# Side-chain swaps in a minibinder against a LytTR family regulator

The target, a LytTR family transcriptional regulator from Bacillota: MKLQLLEKKDLVEPEIDIRYSSMTQPLNRIVQYIRQQEYLIQGIFEKKLYQIPLNEVLYFETVDKKTFMYTQHKIFECKKTLSAIEQDLIRSNVVRISKTALLNISCLVCVKPYPNHRLLAELNNEENLIVSRKYIPILRDTIRSGYYE

The starting binder, 64 residues long: GIEMPPDLFWDLLINSDEFFNYIFENGMSFRPGPGNNPVVDPPPPADPEEAERRFREFLRRLLQ

The two are predicted to dock like this:
Amino acid sequence: MKLQLLEKKDLVEPEIDIRYSSMTQPLNRIVQYIRQQEYLIQGIFEKKLYQIPLNEVLYFETVDKKTFMYTQHKIFECKKTLSAIEQDLIRSNVVRISKTALLNISCLVCVKPYPNHRLLAELNNEENLIVSRKYIPILRDTIRSGYYE
Amino acid sequence: GIEMPPDLFWDLLINSDEFFNYIFENGMSFRPGPGNNPVVDPPPPADPEEAERRFREFLRRLLQ
């Protein structure tokens, strides 16, 4: 694999060009990491609309039929349903972990067993989320294909 | 921590109550390691070498 880095100080944003003959699993992981940096999620905070980069999002949760997006310091309301957000992010590191929650596995520190064959996911803000048994295979698949350091 | 092959780790975690309960009862956790291979860690402040030795012995018995 060849890597070329060209500094151009007048660029507004960085450019990444990938040339390949066939997609490999290592290359696909690089592409998915780059795509996650480009996702912007609309959220409402104090009646103002914001565009939030996905890499700042820890998880999404439905509470009382409203969808919320959790970051390190702020909670935003999303106008989209949890299912719509899941579909928009289907090729990202965001995975459904229960009927009411989507987790960005990029924020995952460690996982522990939890009663009734569930998992307890610890996030980098010290919050914990329960992964329901039904969703453990999906978490497995996302972790195996996603970006971890 | 003890690095495990991914296929083995996930199969045991999902399908073996004995493996799941061992991790739970011993307060262990797991995280993705290098190359996304799962790494099983003992809880702090446990003796990590002794915890890893016990876990390897448990795996040997479970898989025979």

The site had two neighbouring parts. The binder's first helix lay against a target helix bearing Ile136, Pro137, Arg140, Ile143 and Arg144. Its second helix and a short strand covered the target's stretch from Cys110 to Leu119, which offered two prolines, a histidine and a backbone edge for strand pairing.

All structures here were computed, and every verdict on binding came from calculation rather than measurement. Each round altered the best binder so far, called the baseline.

## Round 1: phenylalanine 24 to tryptophan

Phe24, in the binder's second helix, rested on the target's Pro113 and Pro115. With tryptophan there, predicted affinity was higher, and the swap entered the baseline. Trp24 touched the same two prolines. Proline rings stack well against aromatic faces, and the broader indole probably covered them more fully.

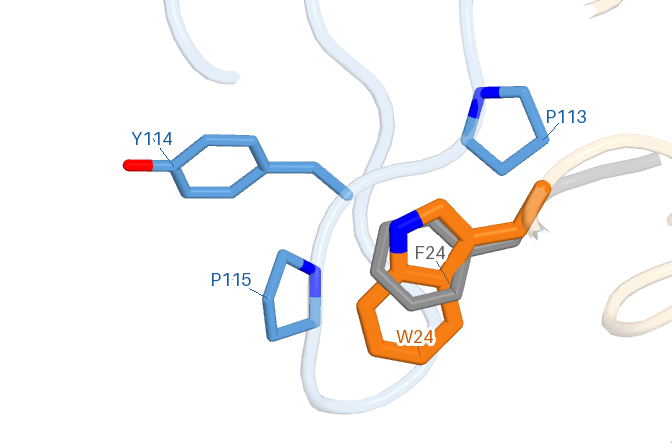
Phenylalanine 24 (gray) to tryptophan (orange), with target Pro113, Tyr114 and Pro115 in blue. Dashes in these pictures mark polar contacts in a single prediction; some don't hold up in repeat predictions, and the text doesn't count them.

## Round 2: phenylalanine 30 to leucine

In the binder's strand, Phe30 made a backbone hydrogen bond to target Val111 and set its ring against Val111 and Leu119. Leucine was predicted to impair binding severely. No reliable placement emerged for this variant, but the smaller side chain may have given the strand pairing too little hydrophobic support.

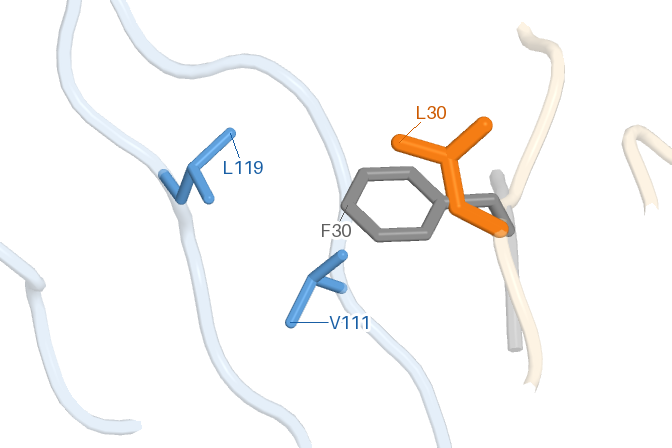
Phenylalanine 30 to leucine, beside target Val111 and Leu119.

## Round 3: phenylalanine 20 to tryptophan

Phe20 reached from the second helix to the target's Pro113, His117 and Leu119. The tryptophan variant was predicted to bind far worse, and its position on the target was uncertain. A space bounded by those residues plausibly had no room for an indole.

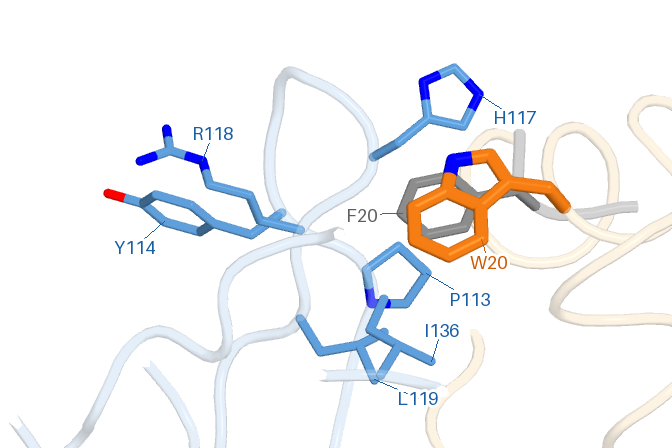
Phenylalanine 20 to tryptophan, among target Pro113, His117, Leu119 and their neighbours.

## Round 4: tryptophan 24 to leucine, phenylalanine 30 to leucine

Trp24 covered the target's proline pair, while Phe30 lay against target Val111 and Leu119. Replacing both left predicted affinity much lower.

Leu24 touched target Pro113, Tyr114 and Pro115, and Leu30 kept its contacts with Val111 but fell short of Leu119. Elsewhere, binder Phe20 met target Arg118, binder Asn36 bonded to target Gln25, and binder Arg31 left target Cys110. Lost aromatic surface was a likely cause, though the swap at 30 had been costly alone, leaving the share of Leu24 unknown.

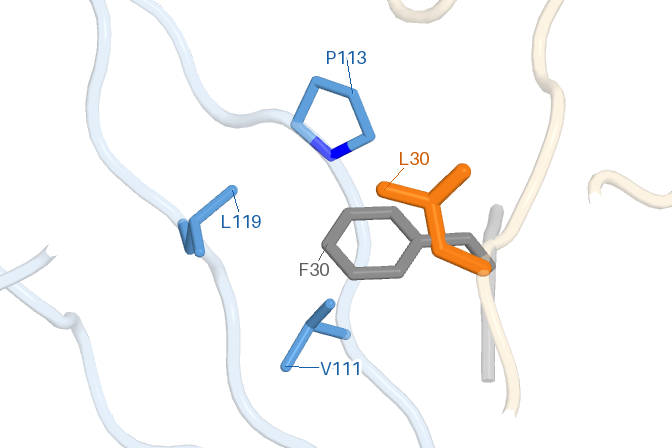
Phenylalanine 30 to leucine, with target Val111, Pro113 and Leu119.

## Round 5: phenylalanine 20 to methionine

A flexible hydrophobic chain replaced the ring that sat among target Pro113, His117 and Leu119. This was predicted to diminish binding sharply. Met20 reached all the same partners, so the contacts alone did not explain the loss. Perhaps a rigid, flat ring filled the space better.

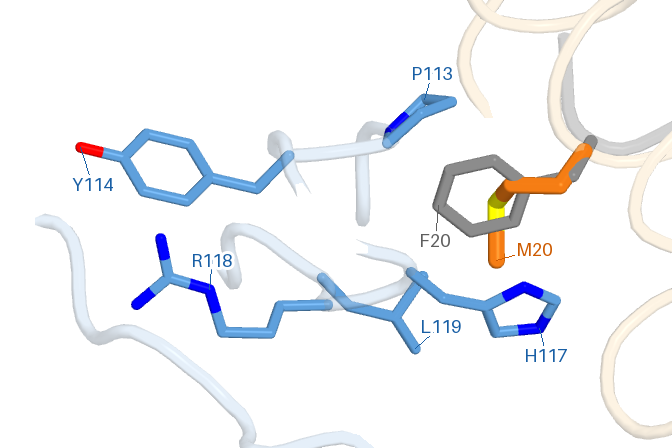
Phenylalanine 20 to methionine, near target Pro113, His117 and Leu119.

## Round 6: isoleucine 14 to phenylalanine, phenylalanine 20 to valine

Ile14, in the first helix, nestled against target Ile136, Pro137 and Arg140, and Phe20 against Pro113, His117 and Leu119. The double variant was predicted to bind much worse and could not be placed with confidence. Crowding at 14 or a cavity at 20 could have been responsible, but this round could not separate them.

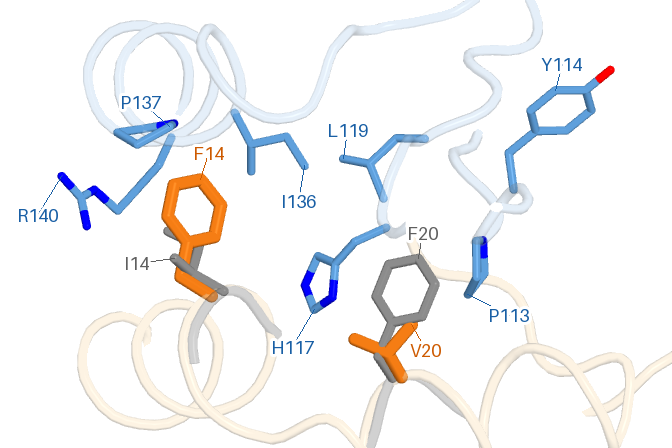
Isoleucine 14 to phenylalanine and phenylalanine 20 to valine, overlaid on the earlier design's pose, with target Pro113, His117, Leu119, Ile136, Pro137 and Arg140.

## Round 7: asparagine 36 to arginine

From a binder loop, Asn36 hydrogen-bonded to the backbone of target Ile143. Predicted affinity was far lower with arginine, which bonded to the backbone of target Arg144 instead. Its length, or its positive charge near the target's own arginines, may have suited this spot poorly.

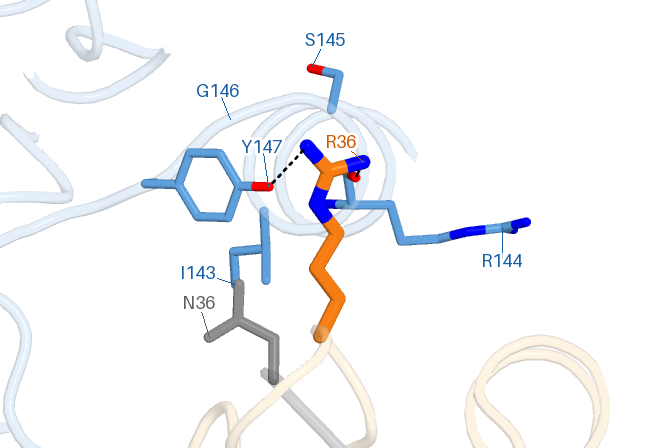
Asparagine 36 to arginine, alongside target Ile143 through Tyr147.

## Round 8: phenylalanine 20 to tyrosine

This swap added a hydroxyl to the ring lying against target Pro113, His117 and Leu119. It was predicted to impair binding greatly.

Tyr20 hydrogen-bonded to the target backbone at Tyr114, His117 and Arg118 and still touched Pro113 and His117. However, it lost Leu119, and binder Leu13 lost its backbone hydrogen bond to target His117. Burying a hydroxyl means stripping away its water, and the new bonds apparently did not repay that cost and the disturbed fit.

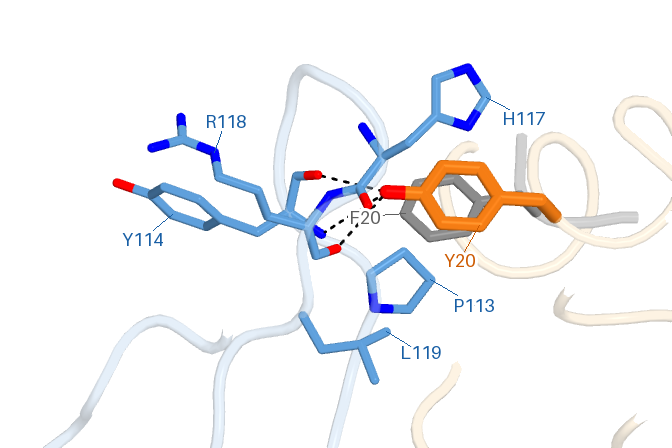
Phenylalanine 20 to tyrosine, with target Pro113, Tyr114, His117, Arg118 and Leu119.

## Round 9: phenylalanine 20 to valine

Valine, this time as the only swap, replaced the ring contacting target Pro113, His117 and Leu119. Predicted affinity was much lower, with no dependable model of the complex. Short and branched, valine probably underfilled the space, and it is also a poor helix former. This swap alone could have accounted for round 6.

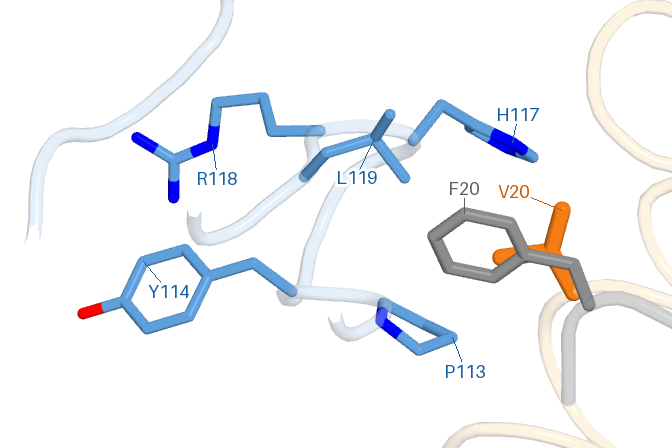
Phenylalanine 20 to valine, facing target Pro113, His117 and Leu119.

## Round 10: methionine 28 to tryptophan

Met28, in a binder loop, only grazed the target's Lys112 and Pro113. Predicted affinity was essentially unchanged with tryptophan, so methionine stayed. Trp28 made the same glancing contact, suggesting that its extra surface went unused.

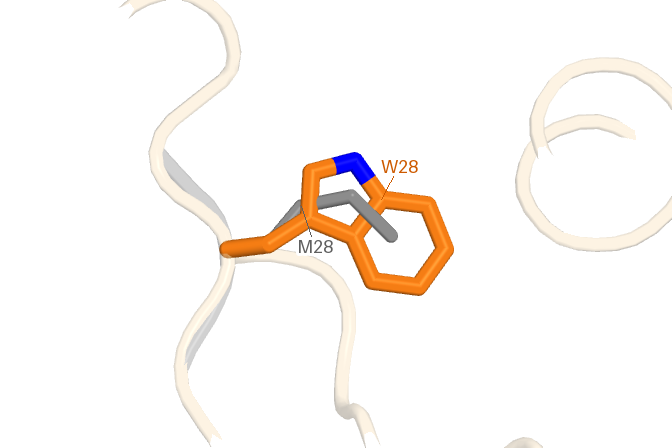
Methionine 28 to tryptophan, with no target residue near enough to be drawn.

## Round 11: leucine 13 to phenylalanine, arginine 31 to alanine

Leu13, in the first helix, touched target Leu119 and bonded through its backbone to target His117. Arg31, in the strand, leaned on target Cys110. Together the swaps were predicted to diminish binding greatly, and no trustworthy arrangement resulted. Added bulk at 13, lost strand packing at 31, or both might have been the cause.

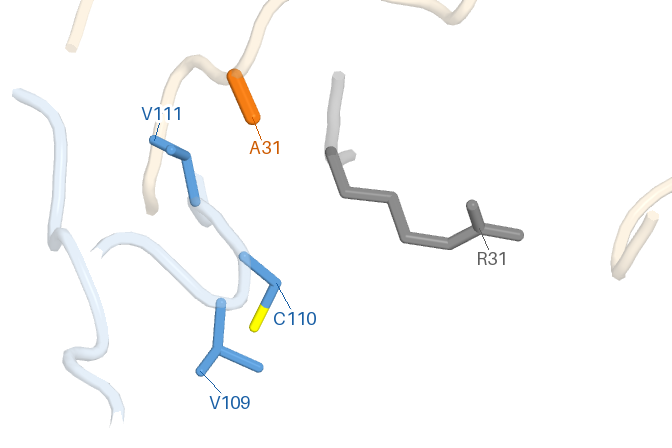
Arginine 31 to alanine, superimposed on the earlier design's pose, with target Val109, Cys110 and Val111.

## Round 12: aspartate 7 to asparagine

Asp7, in the first helix, formed a salt bridge with target Arg144. The asparagine variant was predicted to bind far worse, and its placement was unresolved. Because asparagine is about the same size but neutral, the negative charge was probably what mattered.

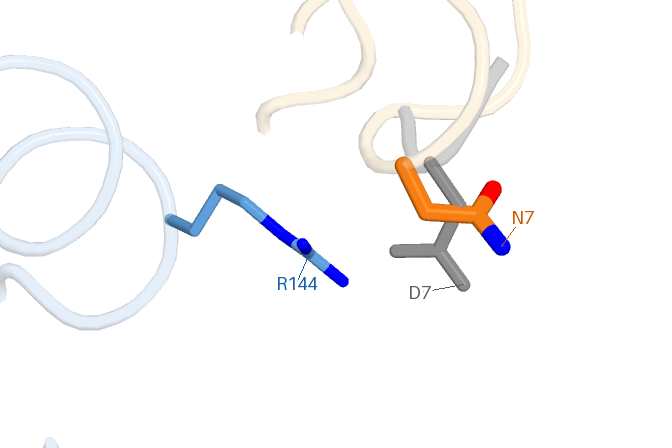
Aspartate 7 to asparagine, overlaid on the earlier design's pose, next to target Arg144.

## Round 13: methionine 28 to leucine, arginine 31 to alanine

Met28 skimmed target Lys112 and Pro113, and Arg31 lay against target Cys110. This pair was predicted to impair binding heavily, leaving no reliable contacts to inspect. Suspicion fell on Ala31, since position 28 had tolerated tryptophan and round 11 shared the alanine, but that swap was never tested alone.

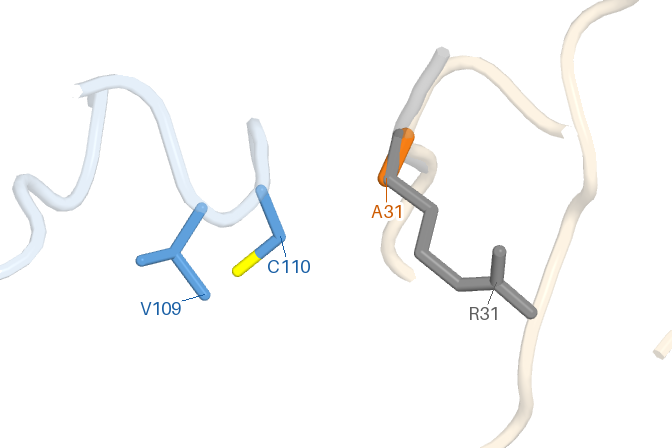
Arginine 31 to alanine, beside target Val109 and Cys110.

## Round 14: proline 6 to phenylalanine

Pro6, early in the first helix, just brushed target Arg144. Phenylalanine was predicted to boost binding and joined Trp24 in the baseline.

The new ring lay against target Arg140 and Arg144. Arginine offers an aromatic ring both a long aliphatic stem and a flat cationic head, which likely explained the gain. Binder Trp10 also traded contact with target Arg144 for Ile136, and binder Phe30 lost touch with target Leu119.

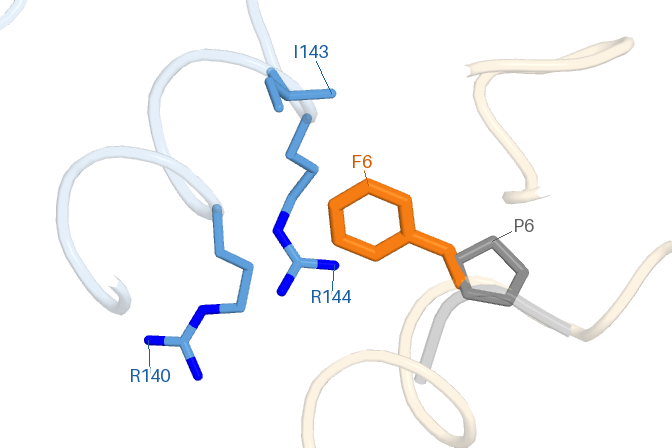
Proline 6 to phenylalanine, with target Arg140, Ile143 and Arg144.

## Round 15: isoleucine 23 to leucine, glycine 33 to arginine

Ile23, in the second helix, contacted target Pro113, while the loop residue Gly33 scarcely reached target Glu149. The combination was predicted to improve binding, and both swaps were carried forward.

Leu23 stayed on Pro113, and Arg33 only brushed target Ile143. Binder Pro32 now settled against target Leu108 and Val111, while binder Arg31 left Cys110 and binder Asn36 gave up its bond to Ile143. A reseated loop or leucine's greater liking for helices may have helped, though neither swap could be credited individually.

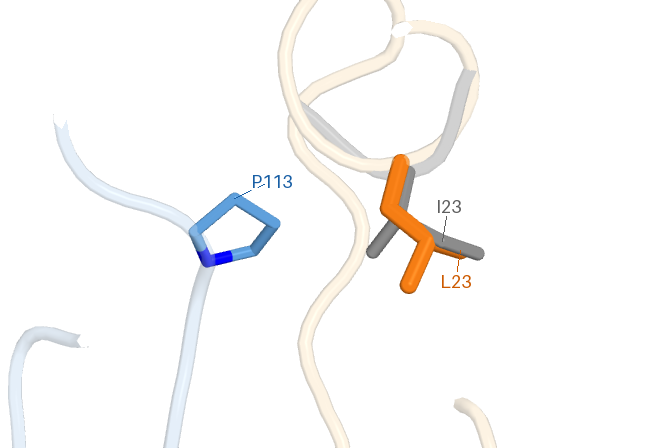
Isoleucine 23 to leucine, beside target Pro113.

## Round 16: phenylalanine 20 to asparagine

In this baseline, Phe20 touched target Pro113 and His117. Predicted affinity was lower with asparagine, and phenylalanine remained. Asn20 touched and hydrogen-bonded to His117 but no longer reached Pro113, while binder Trp24 picked up target Tyr114. The polar bond seemingly could not replace the fit of the ring.

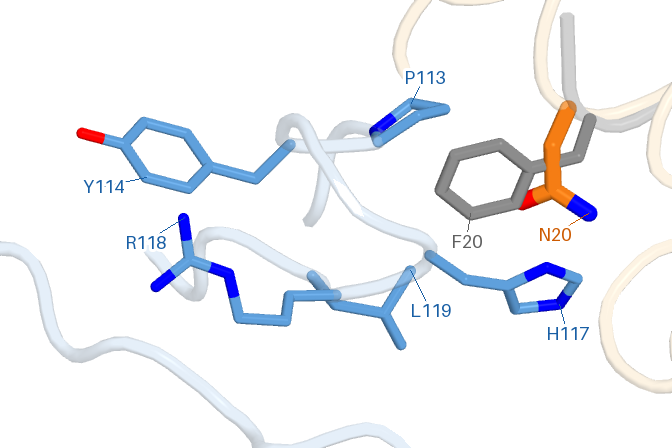
Phenylalanine 20 to asparagine, with target Pro113, Tyr114, His117, Arg118 and Leu119.

## The resulting design

The best design came from round 15. It carried Phe6, Leu23, Trp24 and Arg33, had a confidently modelled interface, and was predicted to bind far better than the start.

Its sequence: GIEMPFDLFWDLLINSDEFFNYLWENGMSFRPRPGNNPVVDPPPPADPEEAERRFREFLRRLLQ

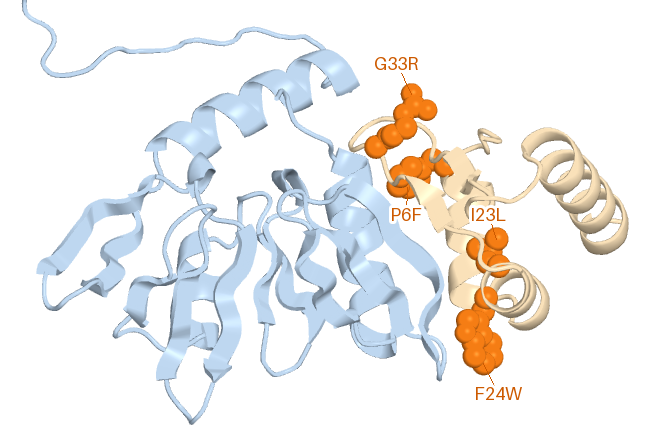
The whole final complex, with the target pale blue, the binder pale orange and the side chains that differ from the start as orange spheres.

## What this target wants from a binder

Along the target's helix, the predictions favored an aromatic ring at binder position 6 against Arg140 and Arg144, and a negative charge at 7 to pair with Arg144. Binder Trp10, Leu13 and Ile14 supplied the adjoining hydrophobic surface, though none was varied alone.

Across the target's strand and loop, they favored aromatics matched to each spot: tryptophan at binder position 24 over the prolines, phenylalanine at 30 against Val111, and phenylalanine at 20 beside Pro113 and His117. Leu23 and Arg33 were favored as a pair, while extra bulk at the peripheral position 28 added nothing.

The swaps to avoid, by these predictions, were neutralizing Asp7, shrinking Phe30 to leucine, placing arginine at 36 and, less certainly, trimming Arg31 to alanine. At position 20, larger, smaller, more flexible and more polar side chains all lowered predicted affinity, even when they added hydrogen bonds.